Interviewer: The target is bacterial acyl carrier protein: MNSMHAEIRSFVVTNFLFGDTSRAPGDADSLLATGVVDSTGVLELVEFLEGDLGVPVADHETVPANLDSIDNIARFVDKKRAGVSA

The starting nanobody, numbered sequentially, is: QVKLEESGGGSVQAGGSLRLSCAASGHTSSIIKMGWFRQVPGKEREGVARIRIRGGGTWYADSVRDRFTISQDNAKNTVYLQMNSLKLEDTAIYYCTLIARRPGRRYQGEVVWGQGTQVTVSS

Predicted complex (target, then binder):
């Protein structure tokens, strides 16, 4: 529906799948359980959120509830932009 | 623009070794990651190994872990795939790929693919 999901989806497919849309996860699918994001991929995701989307990510926020699906990431970004100015 | 040139493919007996090379040219400062995919004709491509240019972090498919090593020579803008203990199932076309940064982005990129090089493992 919104451009935030599309932007996150584009990053995930390009960065972790090298553009292979046939292997793209559904927006609610676990990125870790499906193997799309490996142990180093969380750092890359945080770098994208901070560097390209301008969303600061604290160490305690690097948890699956925030980061383990495209839906979770989009919700986290929306939360950070709407309510958590620190 | 970034271009790729692959080399090092060929035929080898099972248990043998090969080293693939992938040299990048052009706007190489924009490269974020480089890696290798392979494809058996009639099947989907699968990732083999990749390396993050900044920091050097590596990833390997489970089927090649401990047998293949990806490395980089930043002075030559080249990555290598050292393939040891080769098996019949490693026979495939191997593609070098990279992700190059889009203008205005630090981490969002676009993908460039090489032409592919044949690796054939025989008994």
């Amino acid at each position: 529906m919104n451009s935030m999901h599309a932007e996150i989806r584009s990053f995930v497919v390009t960065n972790f799948l090298f553009g292979d849309t046939s292997r793209a996860p559904g927006d609610a699918d676990s990125l870790l359980a499906t193997g799309v994001v490996d142990s180093t991929g969380v750092l890359e995701l945080v770098e994208f959120l901070e560097g390209d989307l301008g969303v600061p990510v604290a160490d305690h926020e690097t948890v699956p509830a925030n980061l383990d699906s495209i839906d979770n990431i989009a919700r986290f970004v929306d939360k950070k932009r709407a309510g958590v100015s620190a | 623009q970034v271009k790729l040139e692959e080399s090092g493919g060929g035929s080898v007996q099972a248990g043998g070794s090969l080293r693939l090379s992938c040299a990048a040219s052009g706007h190489t400062s924009s490269i974020i990651k480089m890696g290798w995919f392979r494809q058996v004709p009639g099947k989907e491509r699968e990732g083999v190994a990749r390396i993050r240019i900044r920091g050097g972090g590596t990833w390997y498919a489970d089927s090649v872990r401990d047998r293949f090593t990806i490395s980089q020579d930043n002075a030559k803008n080249t990555v290598y795939l050292q393939m040891n203990s080769l098996k019949l199932e490693d026979t495939a076309i191997y593609y070098c790929t990279l992700i190059a940064r889009r203008p205005g982005r630090r981490y969002q990129g676009e993908v460039v693919w090489g032409q592919g090089t044949q690796v054939t493992v025989s008994s």

Designer: All structures and binding outcomes here are computed, with no experiment behind them.

Interviewer: Take R52V with R105N. The binder's Arg52, in CDR2, rests on target Glu44; its Arg105, in CDR3, pairs with Glu7 and touches Asp52. What is the binding consequence?

Designer: Reduced predicted binding. Val52 still meets Glu44, but Asn105 makes no lasting contact. Removing positive charges beside acidic residues may be costly, though neither substitution is isolated.

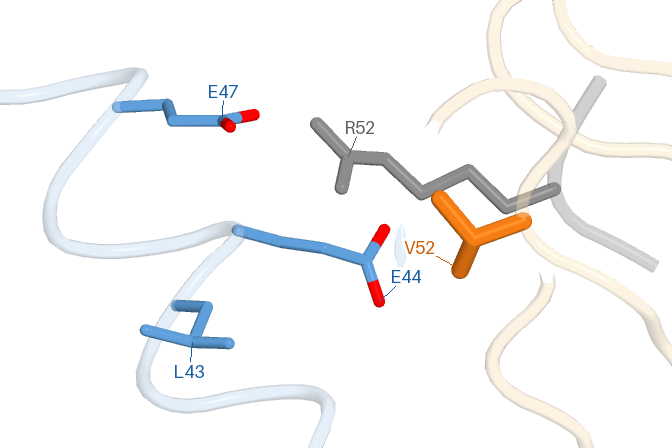
R52V near target Leu43, Glu44 and Glu47, with the old side chain gray, the new orange and the target blue. Each close-up shows one of several predicted models, with close polar atoms joined by dashes; only those that persist from model to model count as bonds in the text.

Interviewer: In CDR1, Lys33 hydrogen-bonds to the target's Asn15 backbone, touches Phe18 and forms a salt bridge with Glu44. What does K33R do to affinity?

Designer: Lowers it, as modelled. Arginine keeps those contacts and adds Phe16. Despite gains elsewhere, binder residues 105 and 106 lose Asp52 and Ile99 loses Thr14, which may explain the cost.

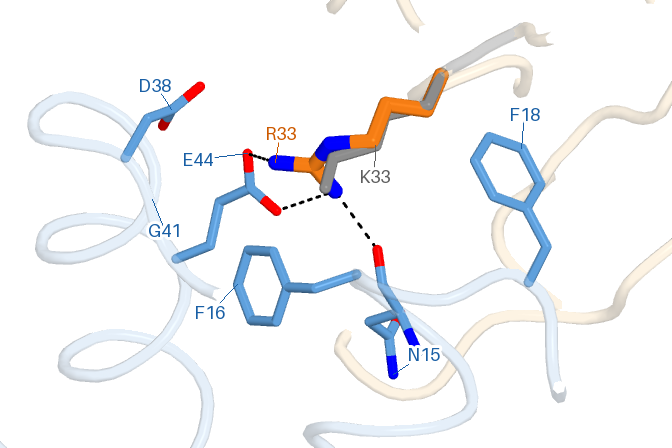
K33R near target Asn15, Phe16, Phe18 and Glu44, with the old binder overlaid on the new pose.

Interviewer: In CDR3, Arg102 grazes target Ser10, while Gln108 bonds to Ser10 and Asp52 and touches Phe11. True or false: R102E with Q108G would outperform the incumbent.

Designer: False, it is predicted to underperform. Glu102 has no stable contact, and Gly108 only brushes Thr14. Binder residues 105, 107 and 108 all lose contacts with Asp52, suggesting a loosened loop.

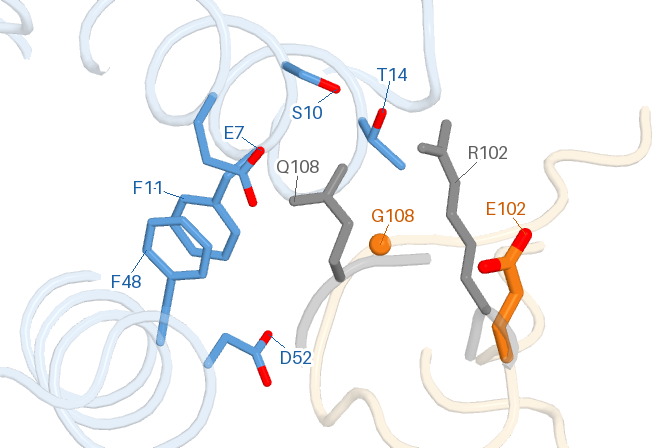
Q108G and R102E near target Ser10, Phe11, Thr14 and Asp52.

Interviewer: CDR3's Ile99 lies against target Thr14, Asn15 and Phe18. Would I99L help or hurt, combined with K33N and Q108Y at those hydrogen-bonding positions?

Designer: Hurt badly, by prediction. No reliable pose emerges. Short, neutral asparagine cannot form the Glu44 salt bridge, but the blame could be shared.

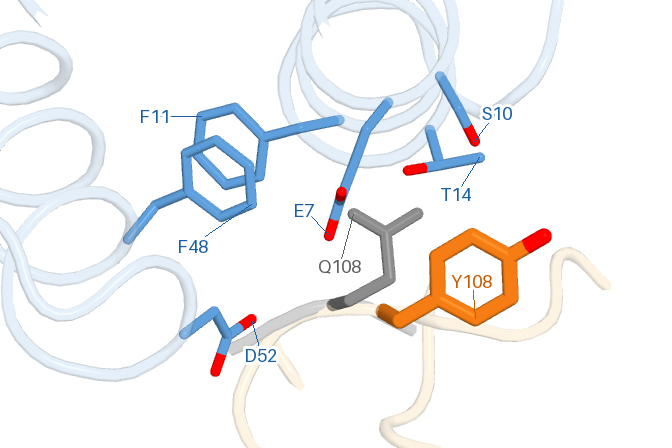
Q108Y near target Ser10, Phe11 and Asp52.

Interviewer: I99H changes that same isoleucine, and G109S replaces a CDR3 glycine skimming target Thr14. Keep or drop?

Designer: Drop it; predicted binding suffers greatly, and the pose is uncertain. A polar ring may fit poorly beside Phe18, or the loop may need glycine's flexibility.

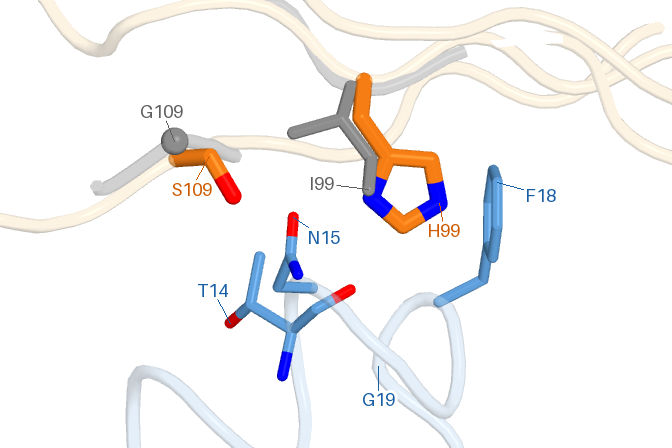
I99H and G109S near target Thr14, Asn15 and Phe18, overlaid on the earlier design's pose.

Interviewer: CDR3's Tyr107 touches target Glu47, Phe48, Gly51 and Asp52, its backbone bonding to the last. Might Y107F with G109P, at the glycine by Thr14, bind more poorly?

Designer: Yes, far poorer binding is expected, with no dependable pose. Phenylalanine merely removes a hydroxyl, so I suspect proline's rigid backbone, without proof.

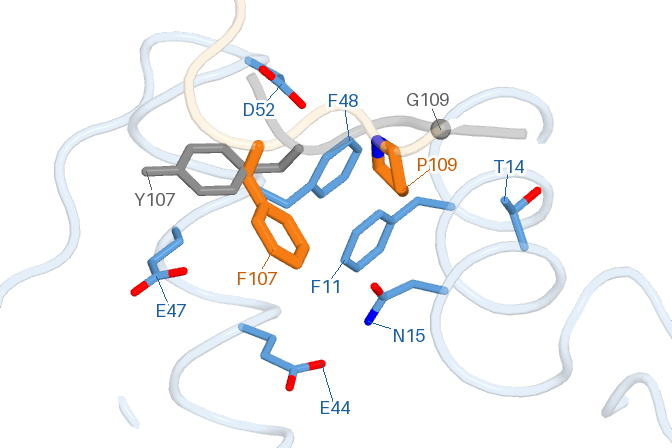
Y107F and G109P near target Thr14, Glu47, Phe48 and Asp52.

Interviewer: Consider I99L, R105G and Q108R, changing residues that meet target Phe18, Glu7 and Ser10 respectively. How would you summarise the effect?

Designer: Weaker predicted binding. The binder has no trustworthy placement, so contacts cannot tell us which substitution matters.

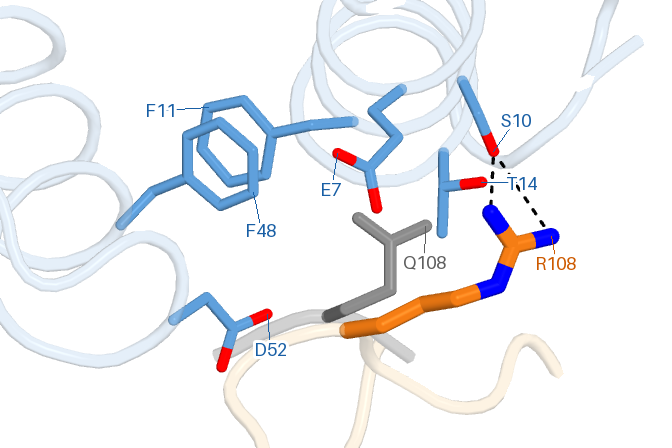
Q108R near target Glu7, Ser10, Phe11 and Asp52.

Interviewer: Lys33 and Ile99 both touch target Asn15 and Phe18. What do K33Y and I99L do together?

Designer: They lower predicted affinity sharply and leave the pose unresolved. Tyrosine removes the charge facing Glu44. Leucine, which branches differently from isoleucine, recurs in these weaker candidates but never appears alone.

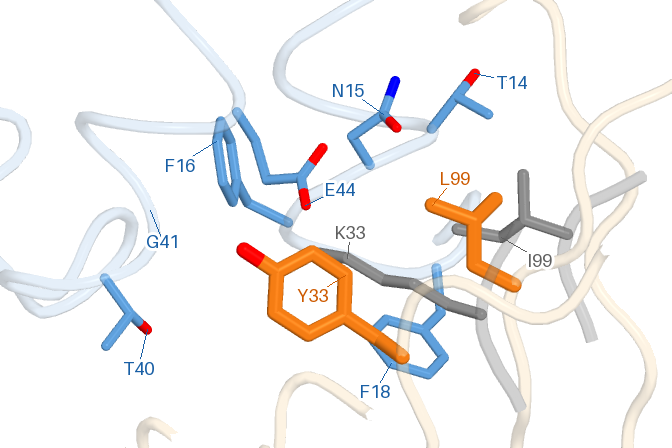
K33Y and I99L near target Asn15, Phe18 and Glu44.

Interviewer: CDR3's Arg106 makes a backbone bond to target Asp52, as does Gln108, which also reaches Ser10 and Phe11. True or false: R106K with Q108S would beat the incumbent.

Designer: True, as modelled, and this candidate becomes the incumbent. Both backbone bonds survive, and Lys106 settles against Gly51. Ser108 gives up Ser10 and Phe11 but adds a side-chain bond to Asp52. A short hydroxyl plausibly suits that carboxylate, though either substitution could contribute.

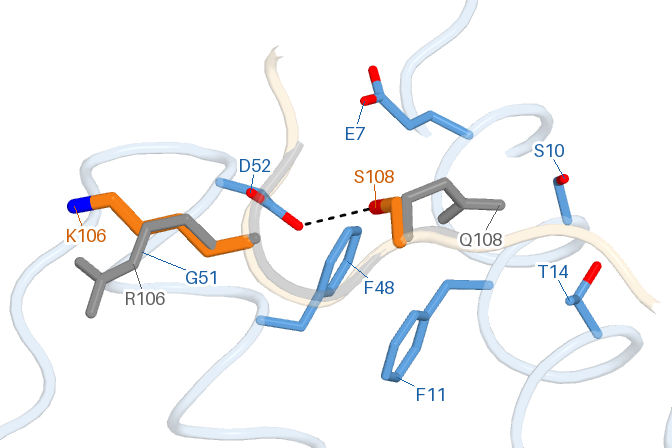
Q108S and R106K near target Ser10, Phe11, Gly51 and Asp52.

Interviewer: Would I99D, at the isoleucine against target Thr14, Asn15 and Phe18, help or hurt?

Designer: Hurt severely, in the prediction, and no credible pose remains. This substitution stands alone, and burying a charge beside Phe18's ring is the likely problem.

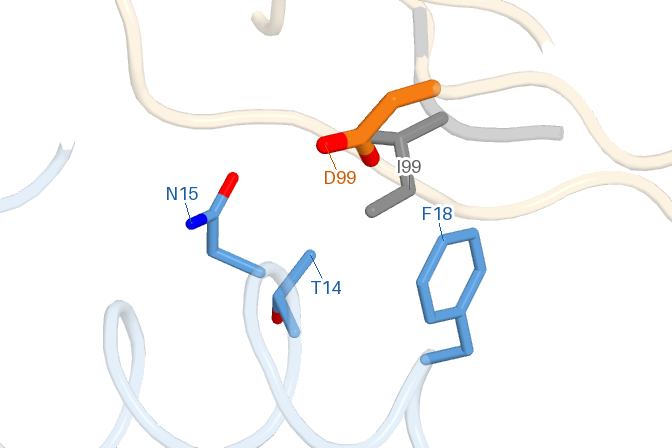
I99D near target Thr14, Asn15 and Phe18.

Interviewer: Now G55D, I99V and Y107A. CDR2's Gly55 has no regular partner, Ile99 adjoins target Phe18, and Tyr107 covers Glu47, Phe48, Gly51 and Asp52. Keep or drop?

Designer: Keep it; predicted binding improves, so all three carry forward. Asp55 stays clear of the target, and Val99 retains Asn15 and Phe18. Ala107 still touches Glu47 and Phe48 and bonds to Asp52, while its backbone and Gly109's now bond to Asn15. The binder's Arg52 gains Thr40 and a salt bridge to Asp38. Smaller side chains may let the loop sit closer, but the credit cannot be divided.

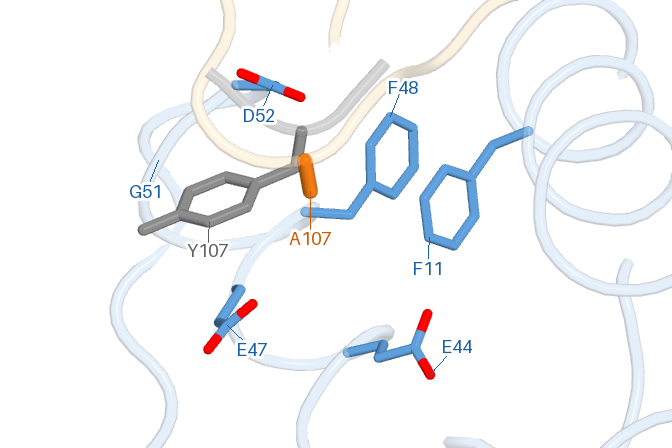
Y107A near target Glu47, Phe48, Gly51 and Asp52.

Interviewer: CDR1's Ile32 brushes target Asn15 and Glu44, CDR3's Leu98 brushes Phe18, and Lys106 meets Gly51 and Asp52. Might I32N, L98I and K106Q weaken binding?

Designer: Yes, much weaker binding is expected. Ile98 and Gln106 preserve the old contacts, while Asn32 loses its light ones. Ala107 gains Phe11, but Arg52 loses Thr40, Thr97 loses Phe18 and Val99 loses Asn15. Perhaps the loops lose support; the contacts hardly explain so large a fall.

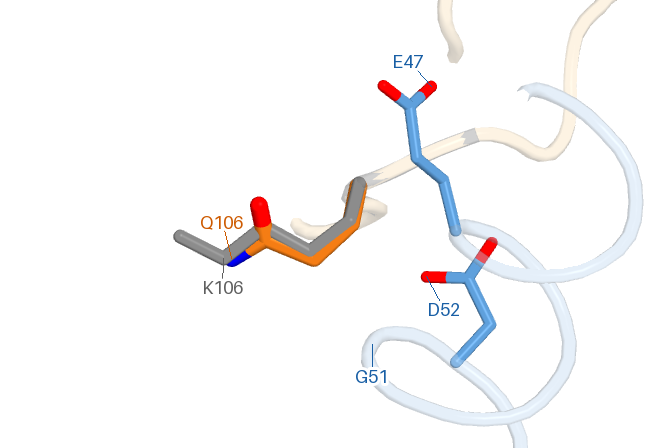
K106Q near target Glu47, Gly51 and Asp52.

Interviewer: Val99, Ala107 and Gly109 all contact target Asn15. What follows from V99P, A107I and G109A?

Designer: Greatly reduced predicted binding, without a convincing pose. Proline restricts the backbone and the others add bulk, any of which could disrupt a close fit.

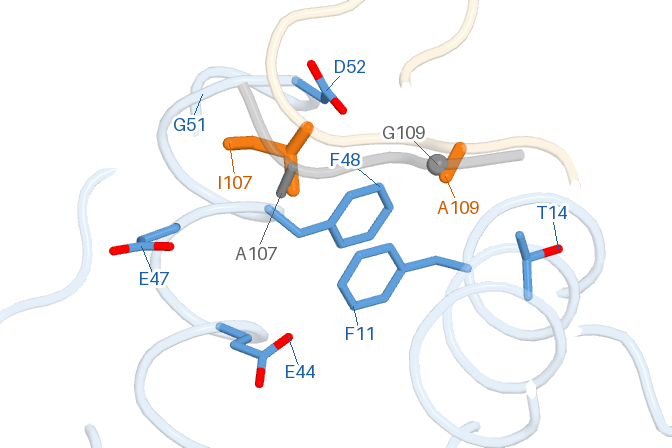
A107I and G109A near target Phe11, Thr14, Glu47 and Phe48.

Interviewer: Arg105 pairs with target Glu7 and touches Asp52. What does R105K do?

Designer: Nothing meaningful; computed affinity holds steady and the incumbent stays. Lysine keeps Asp52 but loses Glu7, while framework Phe37 picks up target Asp20. That salt bridge seems dispensable, at least with the positive charge retained.

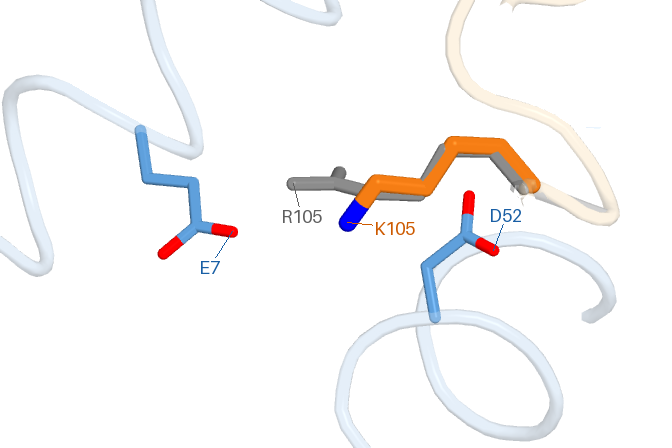
R105K near target Glu7 and Asp52.

Interviewer: CDR2's Arg54 pairs with target Glu47, Gly109 bonds to Asn15, and CDR3's Val111 touches Phe18. True or false: R54Y, G109K and V111K together would outperform the incumbent.

Designer: False, the candidate is predicted to fall far behind, with no settled pose. Losing a salt bridge, crowding the glycine site and putting charge beside Phe18 are all plausible causes.

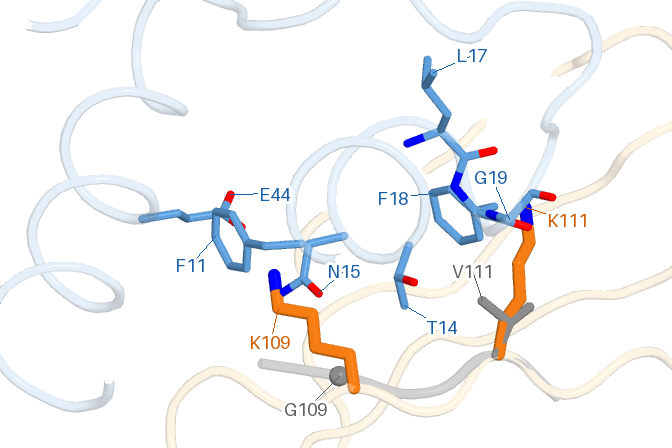
V111K and G109K near target Thr14, Asn15 and Phe18, overlaid on the earlier design's pose.

Interviewer: Lys33 still meets target Asn15, Phe18 and Glu44. Would K33R help or hurt this incumbent?

Designer: Help, by prediction, so it is kept. Arginine's broad tip again adds Phe16, while Phe37 gains Asp20 and Ala107 gains Phe11. This time the Asp52 contacts survive, suggesting that the revised CDR3 accommodates a substitution the original could not.

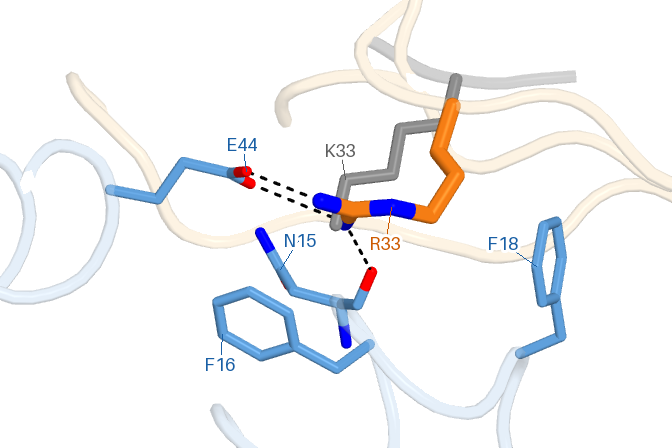
K33R near target Asn15, Phe16, Phe18 and Glu44.

Interviewer: Which design is best overall?

Designer: That one, carrying K33R, G55D, I99V, R106K, Y107A and Q108S. Its modelled interface is confident, and its predicted binding far exceeds the start's: QVKLEESGGGSVQAGGSLRLSCAASGHTSSIIRMGWFRQVPGKEREGVARIRIRDGGTWYADSVRDRFTISQDNAKNTVYLQMNSLKLEDTAIYYCTLVARRPGRKASGEVVWGQGTQVTVSS

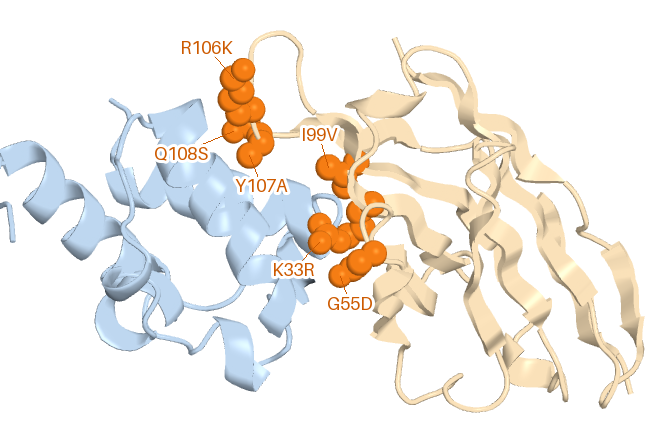
The final complex, target pale blue and binder pale orange, with changed side chains as orange spheres.

Interviewer: What does this target want from a binder?

Designer: The predictions favor surrounding target Phe18 with binder Phe37, Arg50, Thr97, Val99 and Val111, with a branched hydrophobic residue like valine or isoleucine at 99. They favor positive side chains at 33, 52 and 54, facing Glu44, Asp38 and Glu47, with arginine at 33 preferred only alongside the revised CDR3. Position 105 accepts arginine or lysine.

Lys106, Ala107, Ser108 and Gly109 form a compact stretch whose backbone bonds to target Asp52 and Asn15. Avoid aspartate at 99. More tentatively, since these changes come in combinations, avoid removing the charge at 33, putting bulky residues at 108 or replacing Gly109.